Interviewer: An isoleucine on a helix sits in the middle of this site on the target, a bacterial response regulator.

The target sequence is: MTMEETDQLSKALVIDSNPDDRGLLEEILHEYGYQVKGVEEIHEAAPLIKAEDFSLIISEFEFPTSDKIEILDLTRHLGSKAKVVLIAPHMRVETYIKALARGAFDCIDKSLEKSALREIIGATGKSIPVRKGLRISV

The starting minibinder is: RRRRVRLSRRMQRVAEHLIEYFMSTSSTPEEQREFVAAIGRRSDFDPEAIEALLAFVQRRLARRRRQ

Predicted starting complex, target first:
């Protein structure tokens, strides 16, 4: 008898102060089979990260004057194995690259289309293969 | 059966950003290697993919410097 795979649903955390942006991300994550929790601010995320085993965290961040990125430092401090994707309205090259060097899985410019968001989320390893035609990318 | 290492679309985005970053910072090849290695240690990129990424980036930088 094969074990039920539904008991292994991955959990995602969305940290974004804008309810429309948060809702869009939640919808896309649900399409990929995630259980999703959303909060507005990083301080609300900390107790959730301590209590739950998230595999993906998507967080907005502001471009700080220092190179510190709070959610990356928090997840490392708490020992989370979640992949962290950062979202910002304008992603400068320097910020993108420094975020990767500090452990971000990827960064999203908020101006990206839904297809680009899905591609990045799919790259976290959570995808549903198309059985027929292999028309996943064109 | 062996598979060739190819840059995924995500890796291609990372490569383009690295090229722009390294062009702007006058980094040495050794500094570039260390920076890319740091990315690989904190990501789940396949080690062969990280080597392919660095080679691609450094080859593209060398070509752009001749222009």
């Amino acid at each position: 008898m094969t074990m039920e795979e539904t008991d292994q649903l991955s959990k995602a955390l969305v940290i974004d102060s804008n309810p429309d942006d948060r809702g869009l991300l939640e919808e896309i994550l649900h399409e990929y089979g995630y259980q999703v929790k959303g909060v507005e601010e990083i301080h609300e995320a900390a107790p959730l990260i301590k209590a739950e085993d998230f595999s993906l965290i998507i967080s907005e961040f502001e471009f700080p004057t220092s190179d510190k990125i709070e959610i990356l430092d928090l997840t490392r401090h708490l020992g989370s194995k979640a992949k962290v994707v950062l979202i910002a309205p304008h992603m400068r090259v320097e910020t993108y690259i420094k975020a990767l060097a500090r452990g971000a899985f990827d960064c999203i410019d908020k101006s990206l289309e839904k297809s680009a968001l899905r591609e990045i989320i799919g790259a976290t390893g959570k995808s549903i293969p198309v059985r027929k035609g292999l028309r996943i990318s064109v | 059966r062996r598979r060739r290492v190819r840059l995924s679309r995500r890796m291609q985005r990372v490569a383009e950003h690295l090229i722009e970053y390294f062009m702007s910072t006058s980094s040495t090849p050794e500094e570039q290697r260390e920076f890319v290695a740091a990315i690989g240690r904190r990501s789940d990129f396949d080690p062969e993919a990280i080597e392919a990424l660095l080679a691609f980036v450094q080859r593209r930088l060398a070509r752009r410097r001749r222009q």

How do they meet?

Designer: Every structure and outcome here is computed, and none is measured. That isoleucine is the target's Ile97, on a largely nonpolar helix face with Val93, Tyr96, Leu100 and Ala101. Nearby are a loop carrying Phe105 and the acidic Asp106 and Glu119. The binder lays its first and second helices across this surface.

Interviewer: Each mutant is compared with the current lead, initially the starting design. What does H17E do in the binder's first helix?

Designer: It comes out far behind in the prediction. His17 rests against the target's Val93, Tyr96 and Ile97, and with glutamate the binder has no reliable placement. A negative charge is probably costly to bury against those side chains.

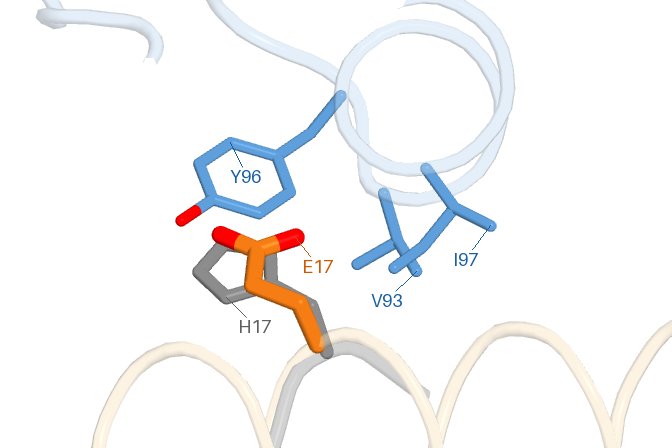
H17E laid onto the earlier pose, with the old side chain gray, the new one orange, and target residues Val93, Tyr96 and Ile97 blue. Here and below, any dashes link polar atoms that lie close in one sampled model; a bond that most other predictions lack is treated as absent in the text.

Interviewer: And R13G, a turn earlier on that helix?

Designer: The modelled interaction gets much weaker. Arg13 forms salt bridges with the target's Asp106 and Glu119 and lies against Ile120. Glycine has no side chain to do either job and may also loosen the helix. The mutant's position on the target is uncertain.

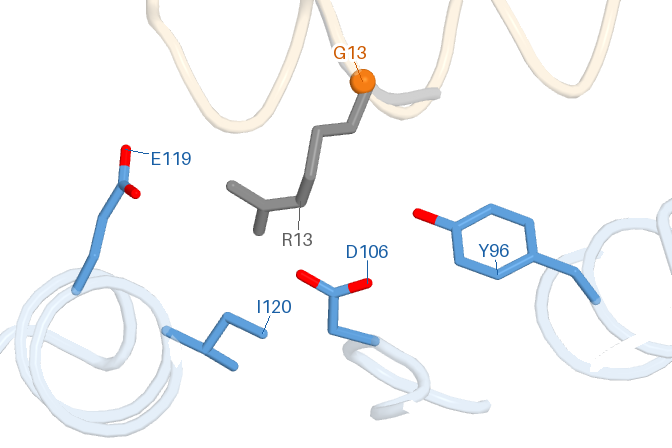
R13G laid onto the earlier pose, with target residues Tyr96, Asp106, Glu119 and Ile120.

Interviewer: What about I39G, in the binder's second helix?

Designer: That swap is predicted to be very harmful. Ile39 covers the target's Leu100 and Ala101, a match of nonpolar surfaces. With glycine no dependable pose emerges, plausibly because that cover is gone and the helix is more flexible.

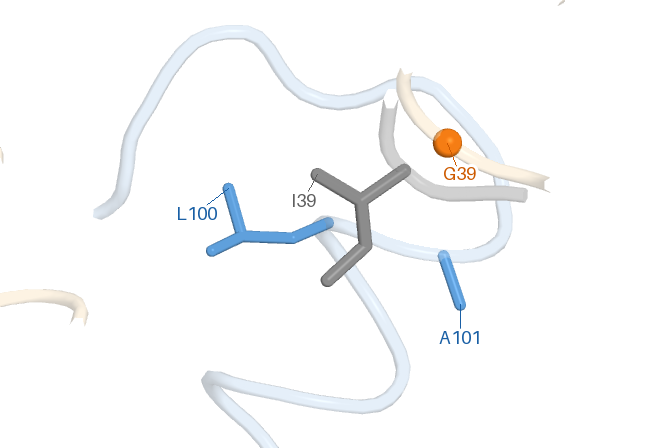
I39G overlaid on the earlier pose, beside target residues Leu100 and Ala101.

Interviewer: How does L18K fare, back in the first helix?

Designer: It falls far behind in the prediction. Leu18 touches the target's Ile97, while the lysine mutant cannot be placed with confidence. The likely trouble is that a charged group needs water or a polar partner, and isoleucine offers it nothing.

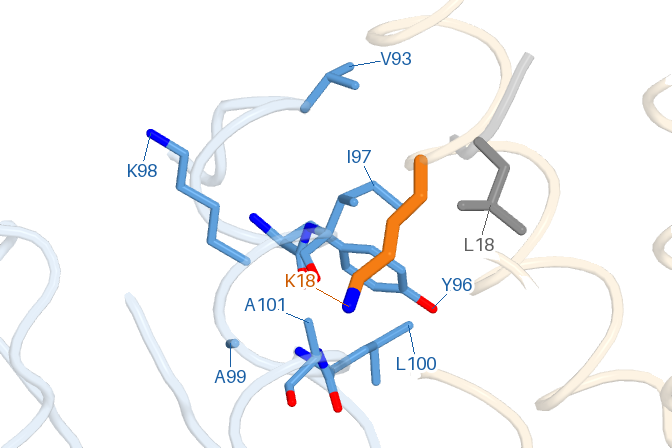
L18K laid onto the earlier pose, with target residues including Val93, Ile97 and Leu100.

Interviewer: What happens with R42D, in the second helix?

Designer: The modelled interaction gets weaker. Arg42 lies along the target's Ala101, Arg102 and Gly103, close to the like charge of Arg76. Reversing the charge might seem attractive, yet the aspartate mutant has no convincing pose, so charge alone doesn't explain this position.

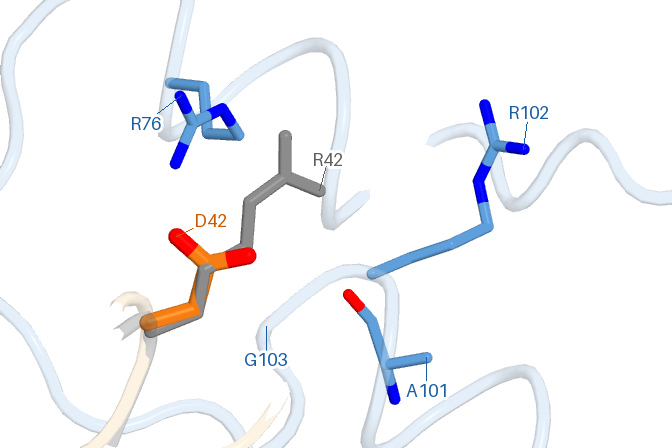
R42D overlaid on the earlier pose, with target residues Arg76, Ala101, Arg102 and Gly103.

Interviewer: And H17L, which puts a nonpolar side chain at binder position 17?

Designer: It is predicted to be very harmful, and the pose is unresolved. Leucine seems suited to the target's Val93, Tyr96 and Ile97, but doesn't stand in for histidine. Together with the glutamate result, this suggests that the ring's flat shape or particular polarity matters.

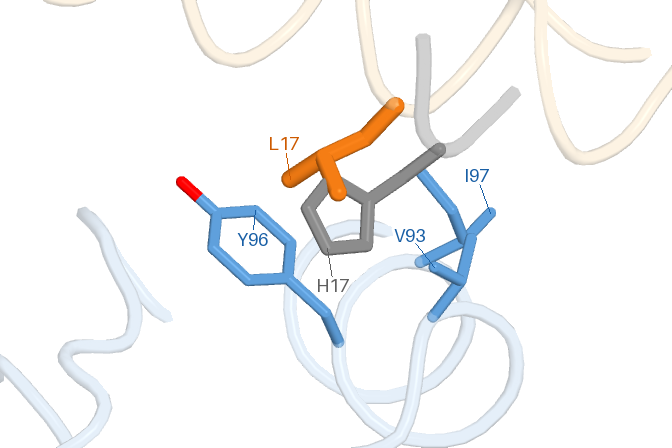
H17L beside target residues Val93, Tyr96 and Ile97.

Interviewer: What does R42Q do?

Designer: It comes out about level in the prediction and isn't kept. Glutamine still touches the target's Ala101 and Arg102 and puts no positive charge near Arg76, but it loses the contact with Gly103. Those effects may be small, or may cancel.

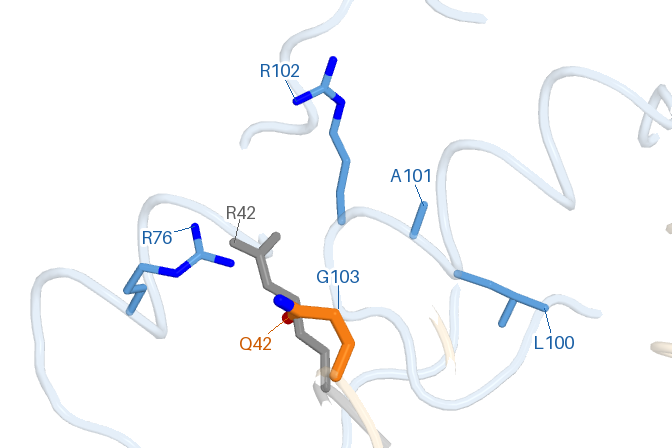
R42Q with target residues Arg76, Leu100, Ala101, Arg102 and Gly103.

Interviewer: How about Y21L, in the first helix?

Designer: This mutant comes out behind in the prediction. Tyr21 spans the target's Val93, Glu94 and Ile97, whereas leucine no longer reaches Val93. Elsewhere, binder Asp44 gains contact with target Phe105, and binder Arg9 stops packing against target Glu119. The larger ring probably covers this end of the site better.

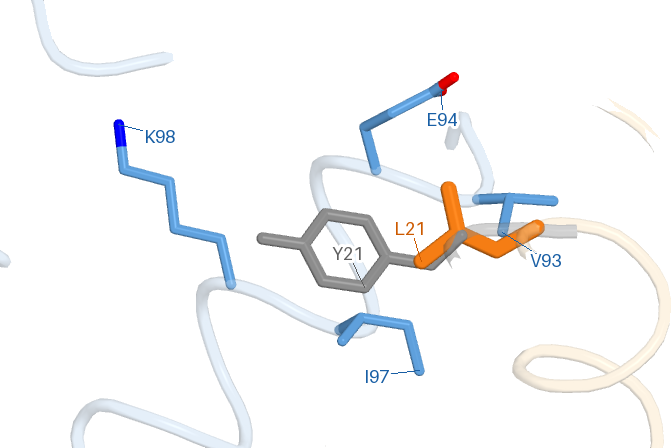
Y21L with target residues Val93, Glu94, Ile97 and Lys98.

Interviewer: And R42N?

Designer: The modelled interaction gets stronger, and this mutant becomes the current lead. Asn42 stays against the target's Ala101 and Arg102, avoids the like charge near Arg76, and adds a hydrogen bond to the Ala101 backbone. A short, neutral amide seems to fit: glutamine may be too long for that bond, and aspartate's side chain cannot donate one.

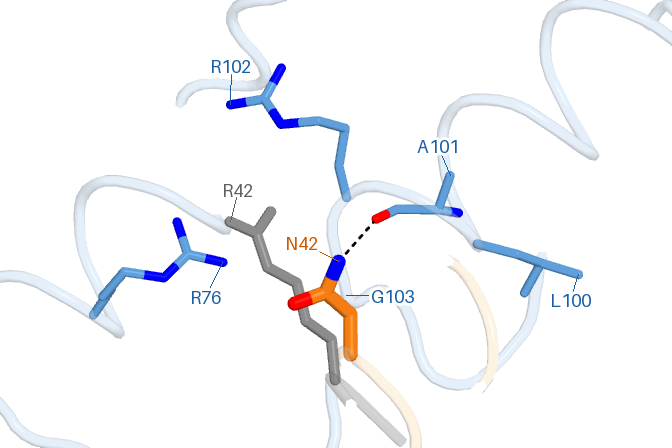
R42N with target residues Arg76, Leu100, Ala101, Arg102 and Gly103.

Interviewer: With Asn42 in the binder, what does H17E do?

Designer: Again it comes out far behind in the prediction. His17 still meets the target's Val93, Tyr96 and Ile97 in the current lead, and glutamate leaves the binder without a trustworthy pose. The gain on the second helix apparently cannot compensate.

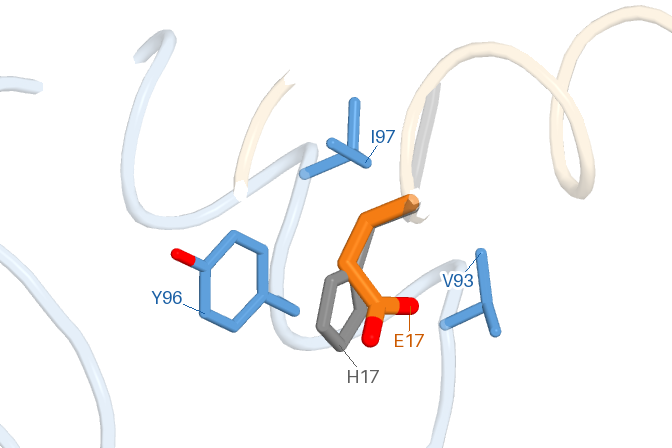
H17E laid onto the earlier pose, beside target residues Val93, Tyr96 and Ile97.

Interviewer: What about R13E?

Designer: The swap is predicted to be very harmful. Arg13 pairs with the target's Asp106 and Glu119, which would be expected to repel glutamate, and no clear placement emerges. Since removing the side chain also costs heavily, a positive charge here looks important.

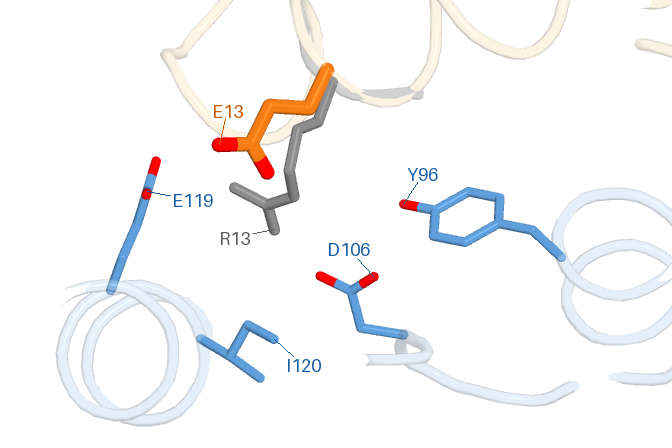
R13E overlaid on the earlier pose, with target residues Tyr96, Asp106, Glu119 and Ile120.

Interviewer: And V14I, next door in the first helix?

Designer: It is predicted to be harmless, with no real gain, so valine stays. Both side chains nestle against the target's Tyr96 and Leu100. There seems to be room for the extra carbon, but it reaches no new partner.

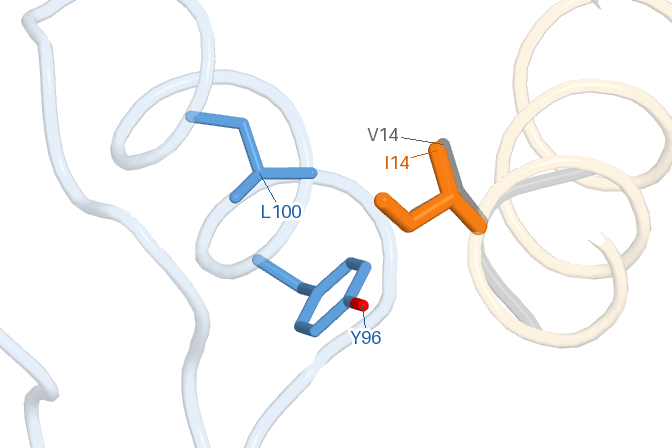
V14I beside target residues Tyr96 and Leu100.

Interviewer: What does F35L do in the second helix?

Designer: It comes out far ahead in the prediction and joins R42N in the current lead. Leucine touches the target's Ile97, as phenylalanine does, so the contact changes lie elsewhere. Binder Ile39 now reaches Ile97 too, while binder Asn42 and Ser43 gain hydrogen bonds to the target backbone at Leu100 and Phe105, respectively.

In exchange, the binder loses the Arg9 salt bridge to target Glu119, the Val14 contact with target Tyr96, and the Asn42 contact with target Arg102. One reading is that the smaller side chain lets the second helix settle more snugly.

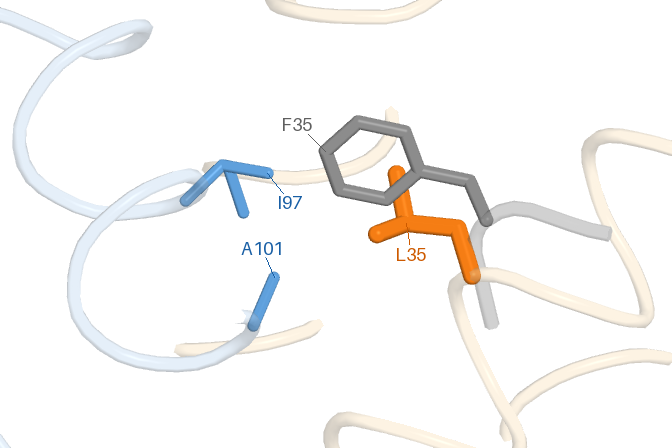
F35L beside target residues Ile97 and Ala101.

Interviewer: How does S43A fare, further along that helix?

Designer: It is predicted to be helpful and is carried forward. Ser43 hydrogen-bonds to the backbone of the target's Phe105, while alanine only grazes that residue. Binder Arg10 also loses its packing against target Asp106. These contacts don't explain the gain, though alanine's preference for helices might contribute.

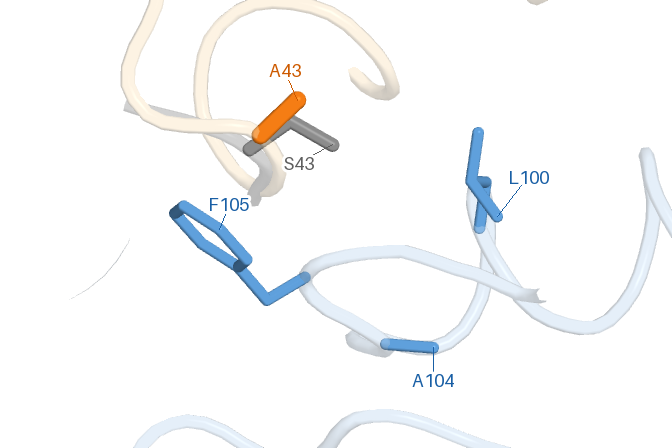
S43A with target residues Leu100, Ala104 and Phe105.

Interviewer: And D44G, in the loop that follows?

Designer: The modelled interaction stays about the same, and the current lead keeps aspartate. Asp44 makes a salt bridge with the target's Lys83 and leans on Phe105, whereas glycine merely brushes Phe105. That salt bridge may be worth little, as is common when water competes for the charges.

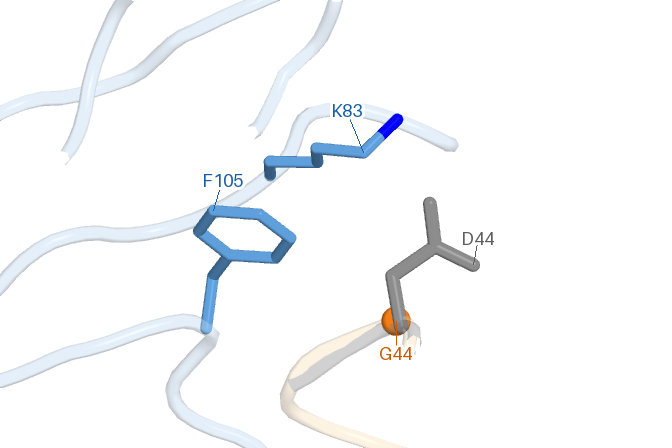
D44G beside target residues Lys83 and Phe105.

Interviewer: What does H17E do in a binder carrying Leu35, Asn42 and Ala43?

Designer: The modelled interaction gets much weaker, so histidine stays. Glutamate touches the target's Tyr96 and Ile97 but loses Val93, and the binder shifts. Binder Arg13 picks up target Tyr96 but loses its salt bridge to Glu119, while binder Arg10 loses its salt bridge to target Asp106 and its contact with Ala123. A mismatch here seems to disturb the neighbouring charge pairs too.

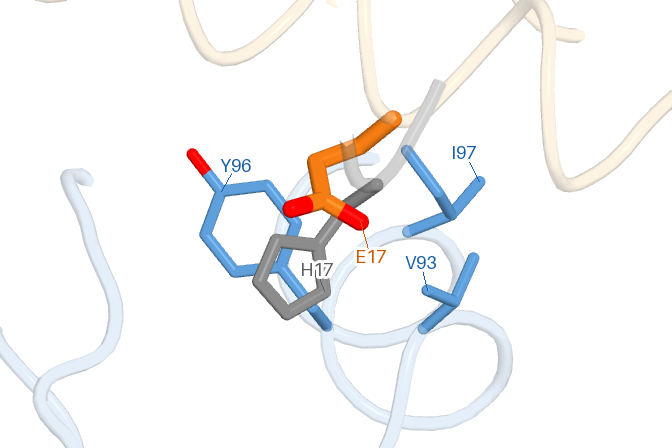
H17E with target residues Val93, Tyr96 and Ile97.

Interviewer: Which design is best overall?

Designer: The one carrying F35L, R42N and S43A. It comes out far ahead of the start in the prediction, with a confidently modelled interface.

Its sequence is: RRRRVRLSRRMQRVAEHLIEYFMSTSSTPEEQRELVAAIGRNADFDPEAIEALLAFVQRRLARRRRQ

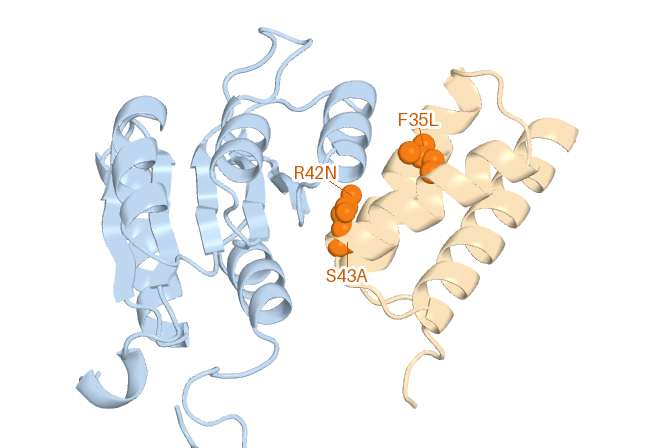
The whole final complex, with the target pale blue, the binder pale orange, and the side chains changed by F35L, R42N and S43A as orange spheres.

Interviewer: So what does this target want from a binder?

Designer: The predictions favor close, uncharged cover around the target's Ile97. From the binder's first helix, that means histidine at 17, leucine at 18, and tyrosine over leucine at 21, with either valine or isoleucine at 14. From the second, it means leucine over phenylalanine at 35 and a substantial nonpolar side chain such as isoleucine at 39.

Around that core, they favor binder Arg13 facing the target's Asp106 and Glu119, a short amide at 42 to hydrogen-bond with the target backbone, and alanine over serine at 43. Binder Arg10 also engages target Phe105 and Asp106, though no swap tests it, while the Asp44 salt bridge looks dispensable.

The predictions argue against glutamate or leucine at binder position 17, lysine at 18, an acidic side chain at 13 or 42, and glycine at 13 or 39.